The target was N(4)-acetylcytidine amidohydrolase.

Target sequence: MKREITFFGCFEADILADRKTITIRDSSESDFHPGEVLRVCRNEDGVFFCHIKVKSVMPMTLDELSERHAEQENMSLDELKKVIKAIYPGLDQFYVIEFTRC

Starting nanobody, numbered sequentially: QVQLVESGGGLVQAGGSLRLSCAASGFTSSNAAFNWFRRAPGKEREFVAAIIEVIRRTFYTDSVQGRFTISRDHAKNTVSLQMNSLRPEDTAVYYCAAARLGFPTFNDYWGQGTRVTVSA

Predicted complex (target, then binder):
Amino acid sequence: MKREITFFGCFEADILADRKTITIRDSSESDFHPGEVLRVCRNEDGVFFCHIKVKSVMPMTLDELSERHAEQENMSLDELKKVIKAIYPGLDQFYVIEFTRC
Amino acid sequence: QVQLVESGGGLVQAGGSLRLSCAASGFTSSNAAFNWFRRAPGKEREFVAAIIEVIRRTFYTDSVQGRFTISRDHAKNTVSLQMNSLRPEDTAVYYCAAARLGFPTFNDYWGQGTRVTVSA
Repeated sequence: MKREITFFGCFEADILADRKTITIRDSSESDFHPGEVLRVCRNEDGVFFCHIKVKSVMPMTLDELSERHAEQENMSLDELKKVIKAIYPGLDQFYVIEFTRC
Repeated sequence: QVQLVESGGGLVQAGGSLRLSCAASGFTSSNAAFNWFRRAPGKEREFVAAIIEVIRRTFYTDSVQGRFTISRDHAKNTVSLQMNSLRPEDTAVYYCAAARLGFPTFNDYWGQGTRVTVSA
């Protein structure tokens, strides 16, 4: 059985349209491996909406985030940093998971 | 018990407008995300619109982009969904939902729903 990952519903359209190709997670959601296919469900209600294949999982800090990462998230770098801080307050190191929709 | 209360649903002809309102009494959060979802008969619930307070950014599902507008009134603790150019396929029960960012659970606060019927 394929493992699951959740996204807030507001990101569903961006994922389906390939506008969002990375996600930022803490260590509790960092144990994915390149080539692994995941079931994607909405965080709010668990509804399945697509599959993604993991391309890479890279540890990173806020200072290492770049405009490229912001582009892959389909937001500005300032917006991206604010969202990360809101979801993971006080977190120094997180993981950038790159994926493709499949 | 749900602490989100939707209002403003009803029957409207295609091409018309409705404004849904959601009273969010008892919910306070600096990291709030406010959402509208809908469920048409016989279908899965689908995302409609969201506003993320910390970045002041709105999101919409593609089928309502340009027709629906989500807004937040901090003073009144309300979230609204202005629905213009309504189509029969917008017929659904509309739900208001609120969550704190960083709480990845299916136990967010949900309203009971308000029915919107769009006639041809």

All structures and binding changes were predicted by computation, and none was measured.

Candidate 1 changed the binder's Val54 to Leu in CDR2, where valine rested on target Ala86. The swap gave a far weaker predicted binder than the starting design, which remained the reference. No reliable binding pose emerged, perhaps because the longer leucine did not fit against this target helix.

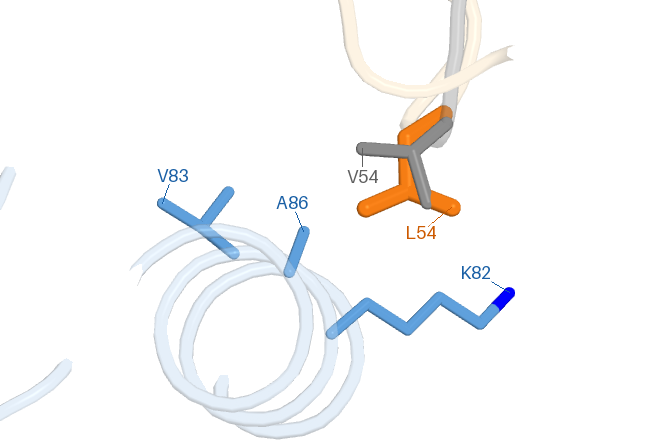
Val54 to Leu near target Lys82, Val83 and Ala86, with the old side chain gray, the new one orange and target residues blue. Here and below, any dashes link polar atoms that lie close in one sampled model; only those that persist from model to model count as bonds in the text.

Candidate 2 changed Phe59 to Ile in CDR2, removing a ring that lay against target Cys10 and Phe11. Computed binding was far weaker. The model could not place the binder with confidence, and a branched aliphatic chain probably substituted poorly for the flat aromatic surface.

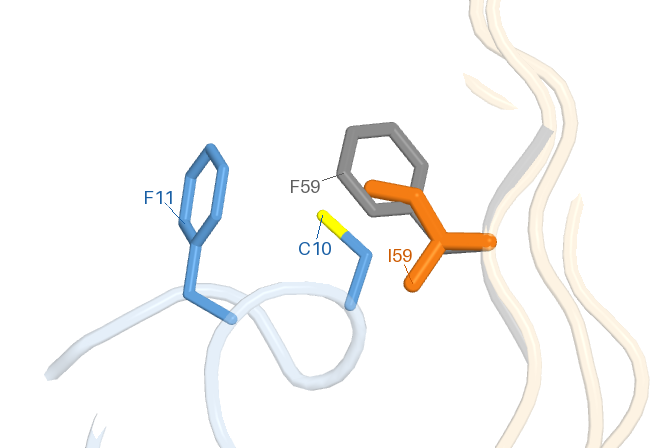
Phe59 to Ile, overlaid on the reference pose, with target Cys10 and Phe11.

Candidate 3 changed Ala50 to Asp in CDR2, where alanine grazed target Cys10. Put simply, the binder was predicted to stick about as before. It adopted a different pose, with Asp50 against target Glu44, where repulsion between the two acids may have offset the added contact.

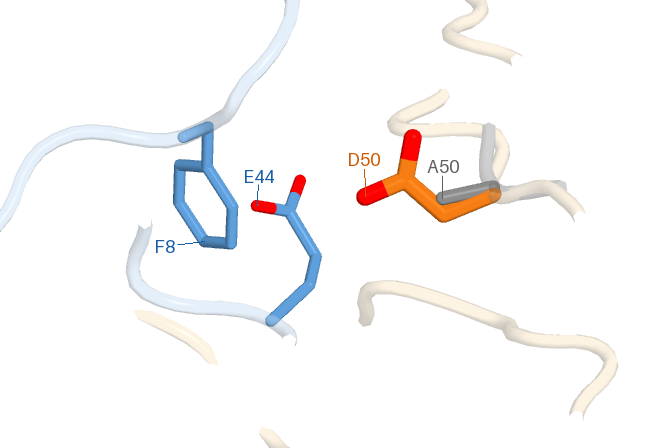
Ala50 to Asp in the candidate's pose, with target Phe8 and Glu44.

Candidate 4 changed Pro104 to Leu, at a CDR3 position lacking any consistent target contact. The predicted effect was a large impairment. No dependable pose was found, so contacts could not explain it, although leucine may have been too bulky for the loop.

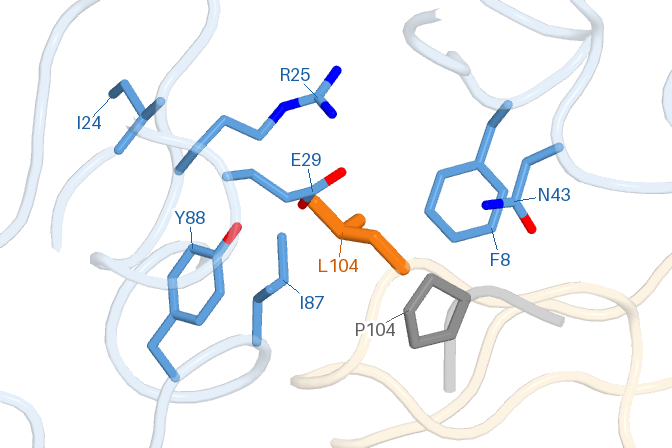
Pro104 to Leu, with target residues including Phe8, Glu29 and Asn43.

Candidate 5 changed Thr105 to Asn in CDR3, where threonine had no lasting contact with the target. Predicted affinity was essentially unchanged. Asparagine found no partner either, and binder Phe106 lost its packing against target Asn43 at little apparent cost.

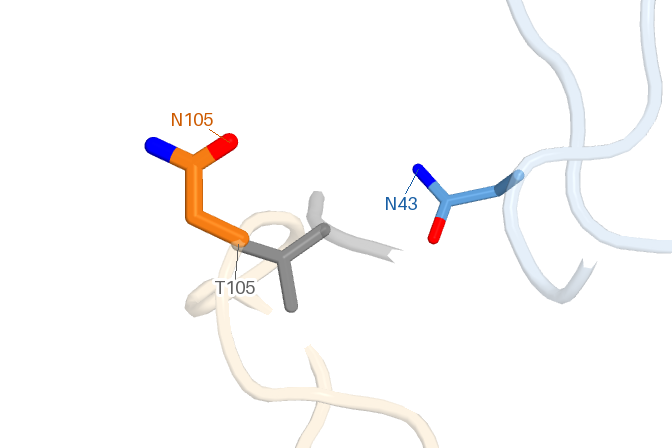
Thr105 to Asn, with target Asn43.

Candidate 6 changed Phe103 to Pro, replacing a CDR3 ring that had no regular partner on the target. The swap produced a stronger predicted binder, which became the reference. Pro103 only brushed target Ile87, so the gain may have come from proline restricting the loop to a useful shape.

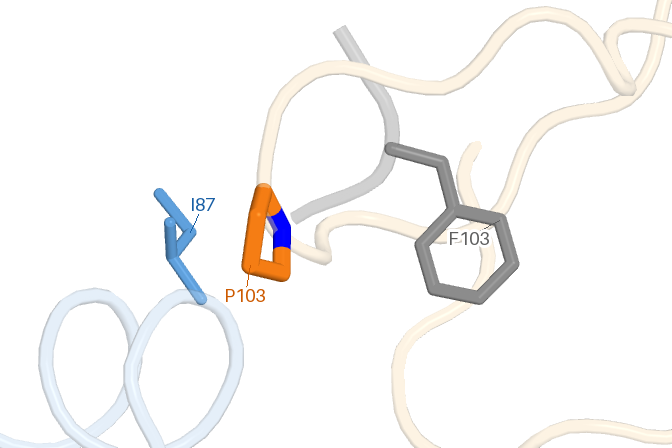
Phe103 to Pro in the candidate's pose, with target Ile87.

Candidate 7 combined Arg57 to Thr and Phe59 to Tyr in CDR2. Arg57 had formed a salt bridge with target Glu79 and a hydrogen bond to the backbone of target Asn74, while Phe59 covered target Cys10 and Phe11. Computed binding was far weaker. Tyr59 kept the ring contacts, but Thr57 scarcely reached Glu79, and binder Ile55 also lost contact with that glutamate. Losing arginine's reach and charge was the likelier cause, though neither replacement was tested alone.

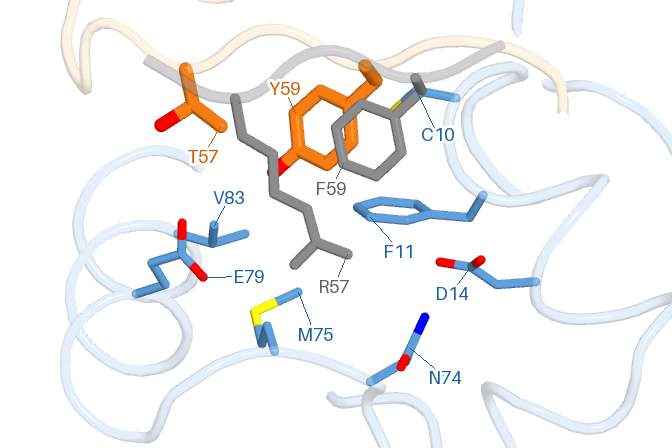
Arg57 to Thr and Phe59 to Tyr, with target Cys10, Phe11, Asn74 and Glu79.

Candidate 8 paired Arg57 to Asn with Pro103 to Trp. The arginine had held target Asn74 and Glu79, and the proline had grazed target Ile87. In short, the binder was predicted to stick far less tightly. The pose shifted, putting Asn57 on target Cys10 and Trp103 on target Phe8 and Arg25. Other contacts formed too, but framework residues Phe37 and Arg45 of the binder released target Arg42. The new packing apparently could not repay the lost interactions.

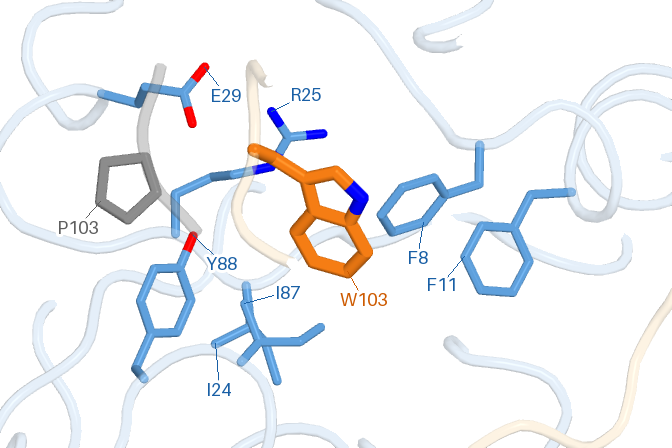
Pro103 to Trp in the candidate's pose, with target residues including Phe8, Arg25 and Ile87.

Candidate 9 changed Leu101 to Val in CDR3, where leucine leaned on target Phe8. The modelled effect on binding was an impairment. Valine still met Phe8 and added target Ile87, so the contacts alone did not explain the result.

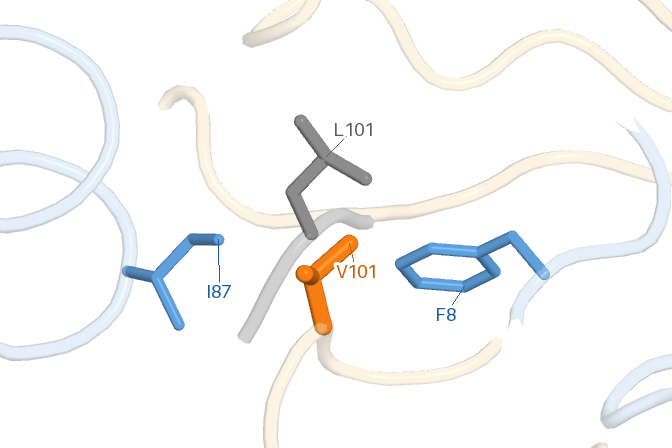
Leu101 to Val, with target Phe8 and Ile87.

Candidate 10 changed Pro103 to Ser, at the light contact with target Ile87. Predicted affinity was reduced. Ser103 gained a backbone hydrogen bond to target Asn43, but this probably did not make up for losing proline's restraint on the loop.

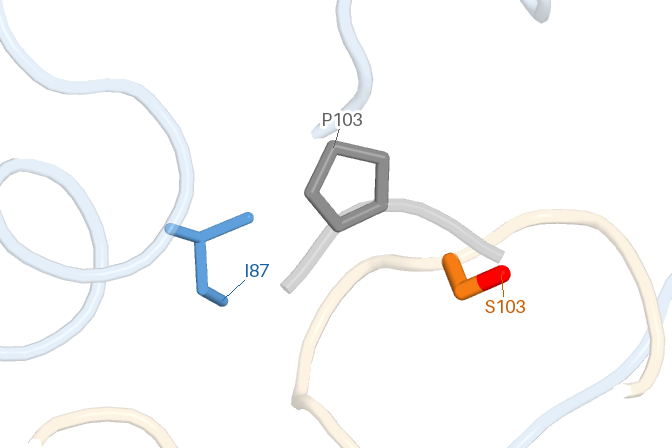
Pro103 to Ser, with target Ile87.

Candidate 11 combined Phe59 to Trp with Gly102 to Ser. Phe59 had lain on target Cys10 and Phe11, and Gly102 in CDR3 had skimmed target Phe8 and Ile87. The computation gave weaker binding. In a shifted pose, Trp59 spread across target Phe8, Gly9 and Cys10 and hydrogen-bonded to target Glu44, while Ser102 had no stable contact. Binder Phe37 and Arg45 again lost target Arg42. The larger ring may have displaced the binder, although serine could have contributed.

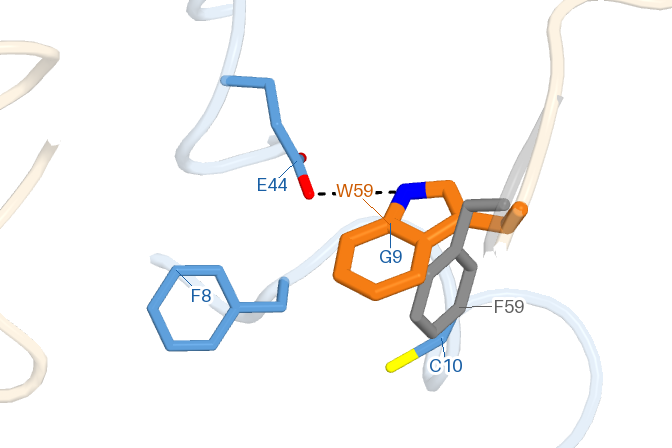
Phe59 to Trp in the candidate's pose, with target Phe8, Gly9, Cys10 and Glu44.

Candidate 12 paired Phe59 to Tyr, at the contact with target Cys10 and Phe11, with Arg100 to Lys, where the CDR3 arginine just reached target Phe8. Put simply, the binder was expected to stick less tightly. The pose moved, and Tyr59 left Phe11 and hydrogen-bonded to target Glu12 and Arg42, while binder Phe37 and Arg45 lost their hold on Arg42. Tyrosine had kept the original packing in candidate 7, so its hydroxyl alone seemed insufficient to explain the shift.

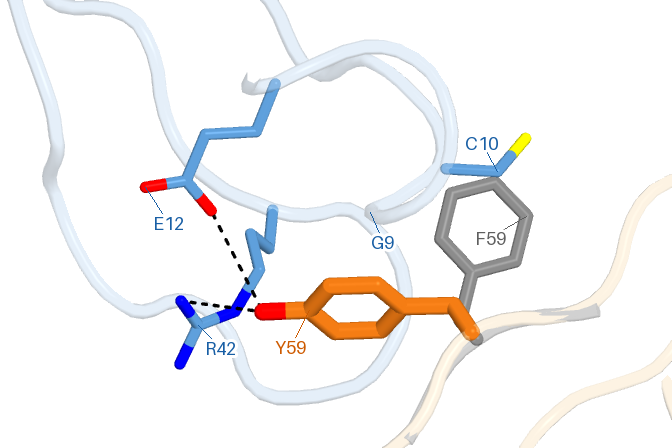
Phe59 to Tyr in the candidate's pose, with target Gly9, Cys10, Glu12 and Arg42.

Candidate 13 combined Pro104 to Ser and Asp108 to Tyr in CDR3. In the reference, Pro104 lightly touched target Glu29, and Asp108 brushed target Asn43 and Glu44. The predicted effect was a probable wash. Ser104 had no steady partner, while Tyr108 lay against target Phe8, Asn43 and Glu44 and hydrogen-bonded to Asn43. Why those contacts brought no gain was unclear, and the pair was not kept.

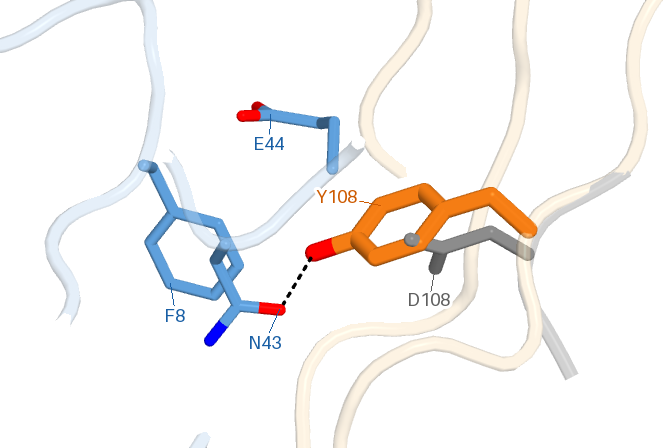
Asp108 to Tyr, with target Phe8, Asn43 and Glu44.

Candidate 14 changed Ile55 to Arg in CDR2, where isoleucine nestled against Glu79, Lys82 and Val83 on a target helix. The prediction was a large impairment. No trustworthy pose remained. Despite the nearby glutamate, a long cationic chain probably suited neither the nonpolar Val83 nor the positive Lys82.

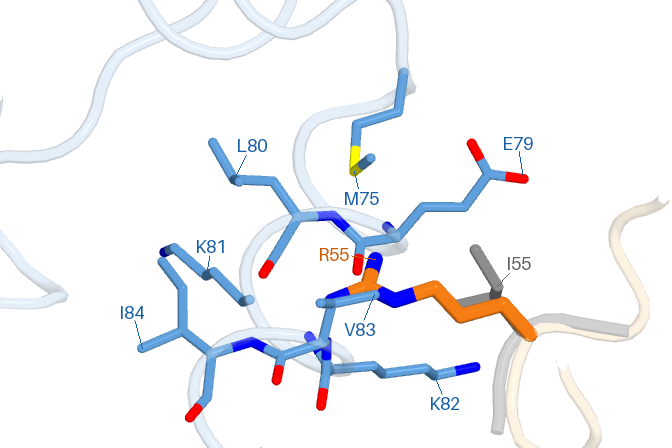
Ile55 to Arg, overlaid on the reference pose, with target residues including Glu79, Lys82 and Val83.

Candidate 15 paired Phe59 to Ile with Asp108 to Lys. The ring had covered target Cys10 and Phe11, and the aspartate had grazed target Asn43 and Glu44. Modelled affinity was reduced. Lys108 packed against Asn43 and Glu44 and hydrogen-bonded to the Asn43 backbone, but Ile59 retained only Cys10. Losing the aromatic contact with Phe11 was the likely cost, consistent with candidate 2.

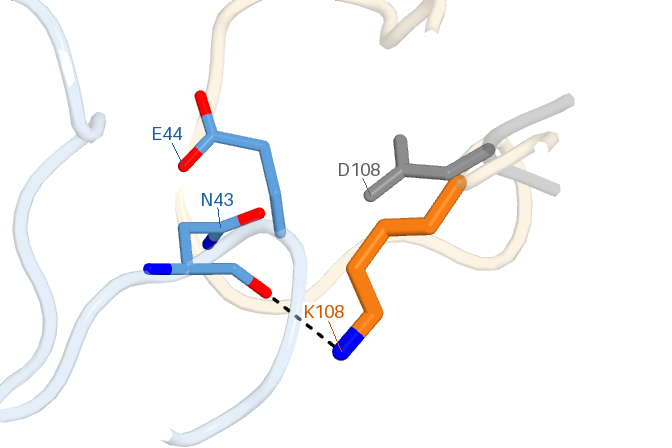
Asp108 to Lys, with target Asn43 and Glu44.

Candidate 16 combined Pro104 to Ser with Thr105 to Arg. The proline had only skimmed target Glu29, and the threonine had no consistent contact. With both swapped in, the design was a far stronger predicted binder and became the reference. Ser104 made a backbone hydrogen bond to target Asn43, Arg105 lay against Thr6 on a target strand, and binder Pro103 settled onto target Ile87. The pair probably seated CDR3 more closely. Serine had made no such bond in candidate 13, and neither replacement could be credited alone.

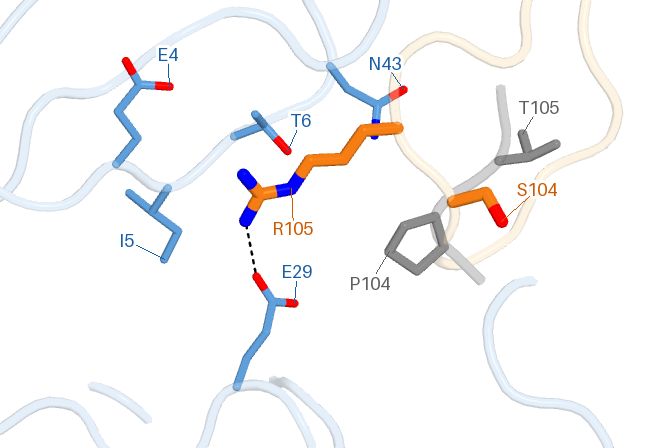
Pro104 to Ser and Thr105 to Arg in the candidate's pose, with target Thr6, Glu29 and Asn43.

The best design overall was candidate 16, carrying Phe103 to Pro, Pro104 to Ser and Thr105 to Arg. Its interface was modelled with confidence, and its predicted binding was far better than that of the starting nanobody.

Final sequence: QVQLVESGGGLVQAGGSLRLSCAASGFTSSNAAFNWFRRAPGKEREFVAAIIEVIRRTFYTDSVQGRFTISRDHAKNTVSLQMNSLRPEDTAVYYCAAARLGPSRFNDYWGQGTRVTVSA

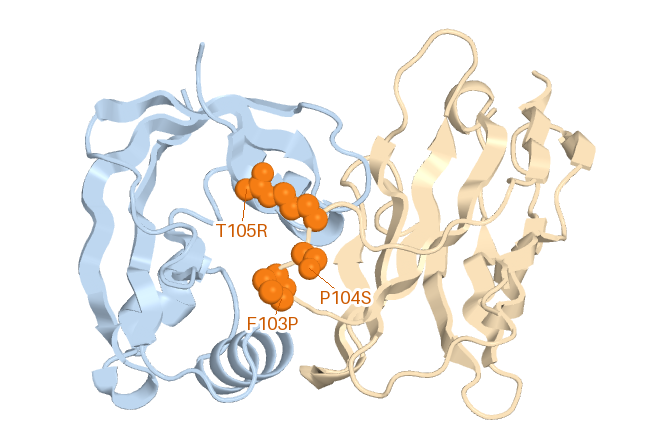
The whole final complex, with the target pale blue, the binder pale orange and side chains differing from the start as orange spheres.

For this target, the predictions favored a CDR2 with compact hydrophobic Val54 and Ile55 against the target helix around Lys82, a long cationic Arg57 reaching target Glu79 and Asn74, and the plain aromatic ring of Phe59 on target Cys10 and Phe11. The binder's framework also carried the modelled interface: Phe37 and Arg45 held target Arg42, Phe47 covered target Gly9 and Cys10, Trp110 met target Glu44 and Asp45, and Asp62 paired with target Arg19. In CDR3, the predictions favored Leu101 on target Phe8, a rigid Pro103 against target Ile87 and Tyr88, and a small Ser104 together with a long Arg105 beside target Asn43 and Thr6.

They disfavored leucine at binder position 54 or 104, arginine at 55, valine at 101 and serine at 103, along with every candidate that gave up Arg57 or Phe59. Added contacts alone did not ensure better predicted binding, particularly when the binder's framework let go of target Arg42.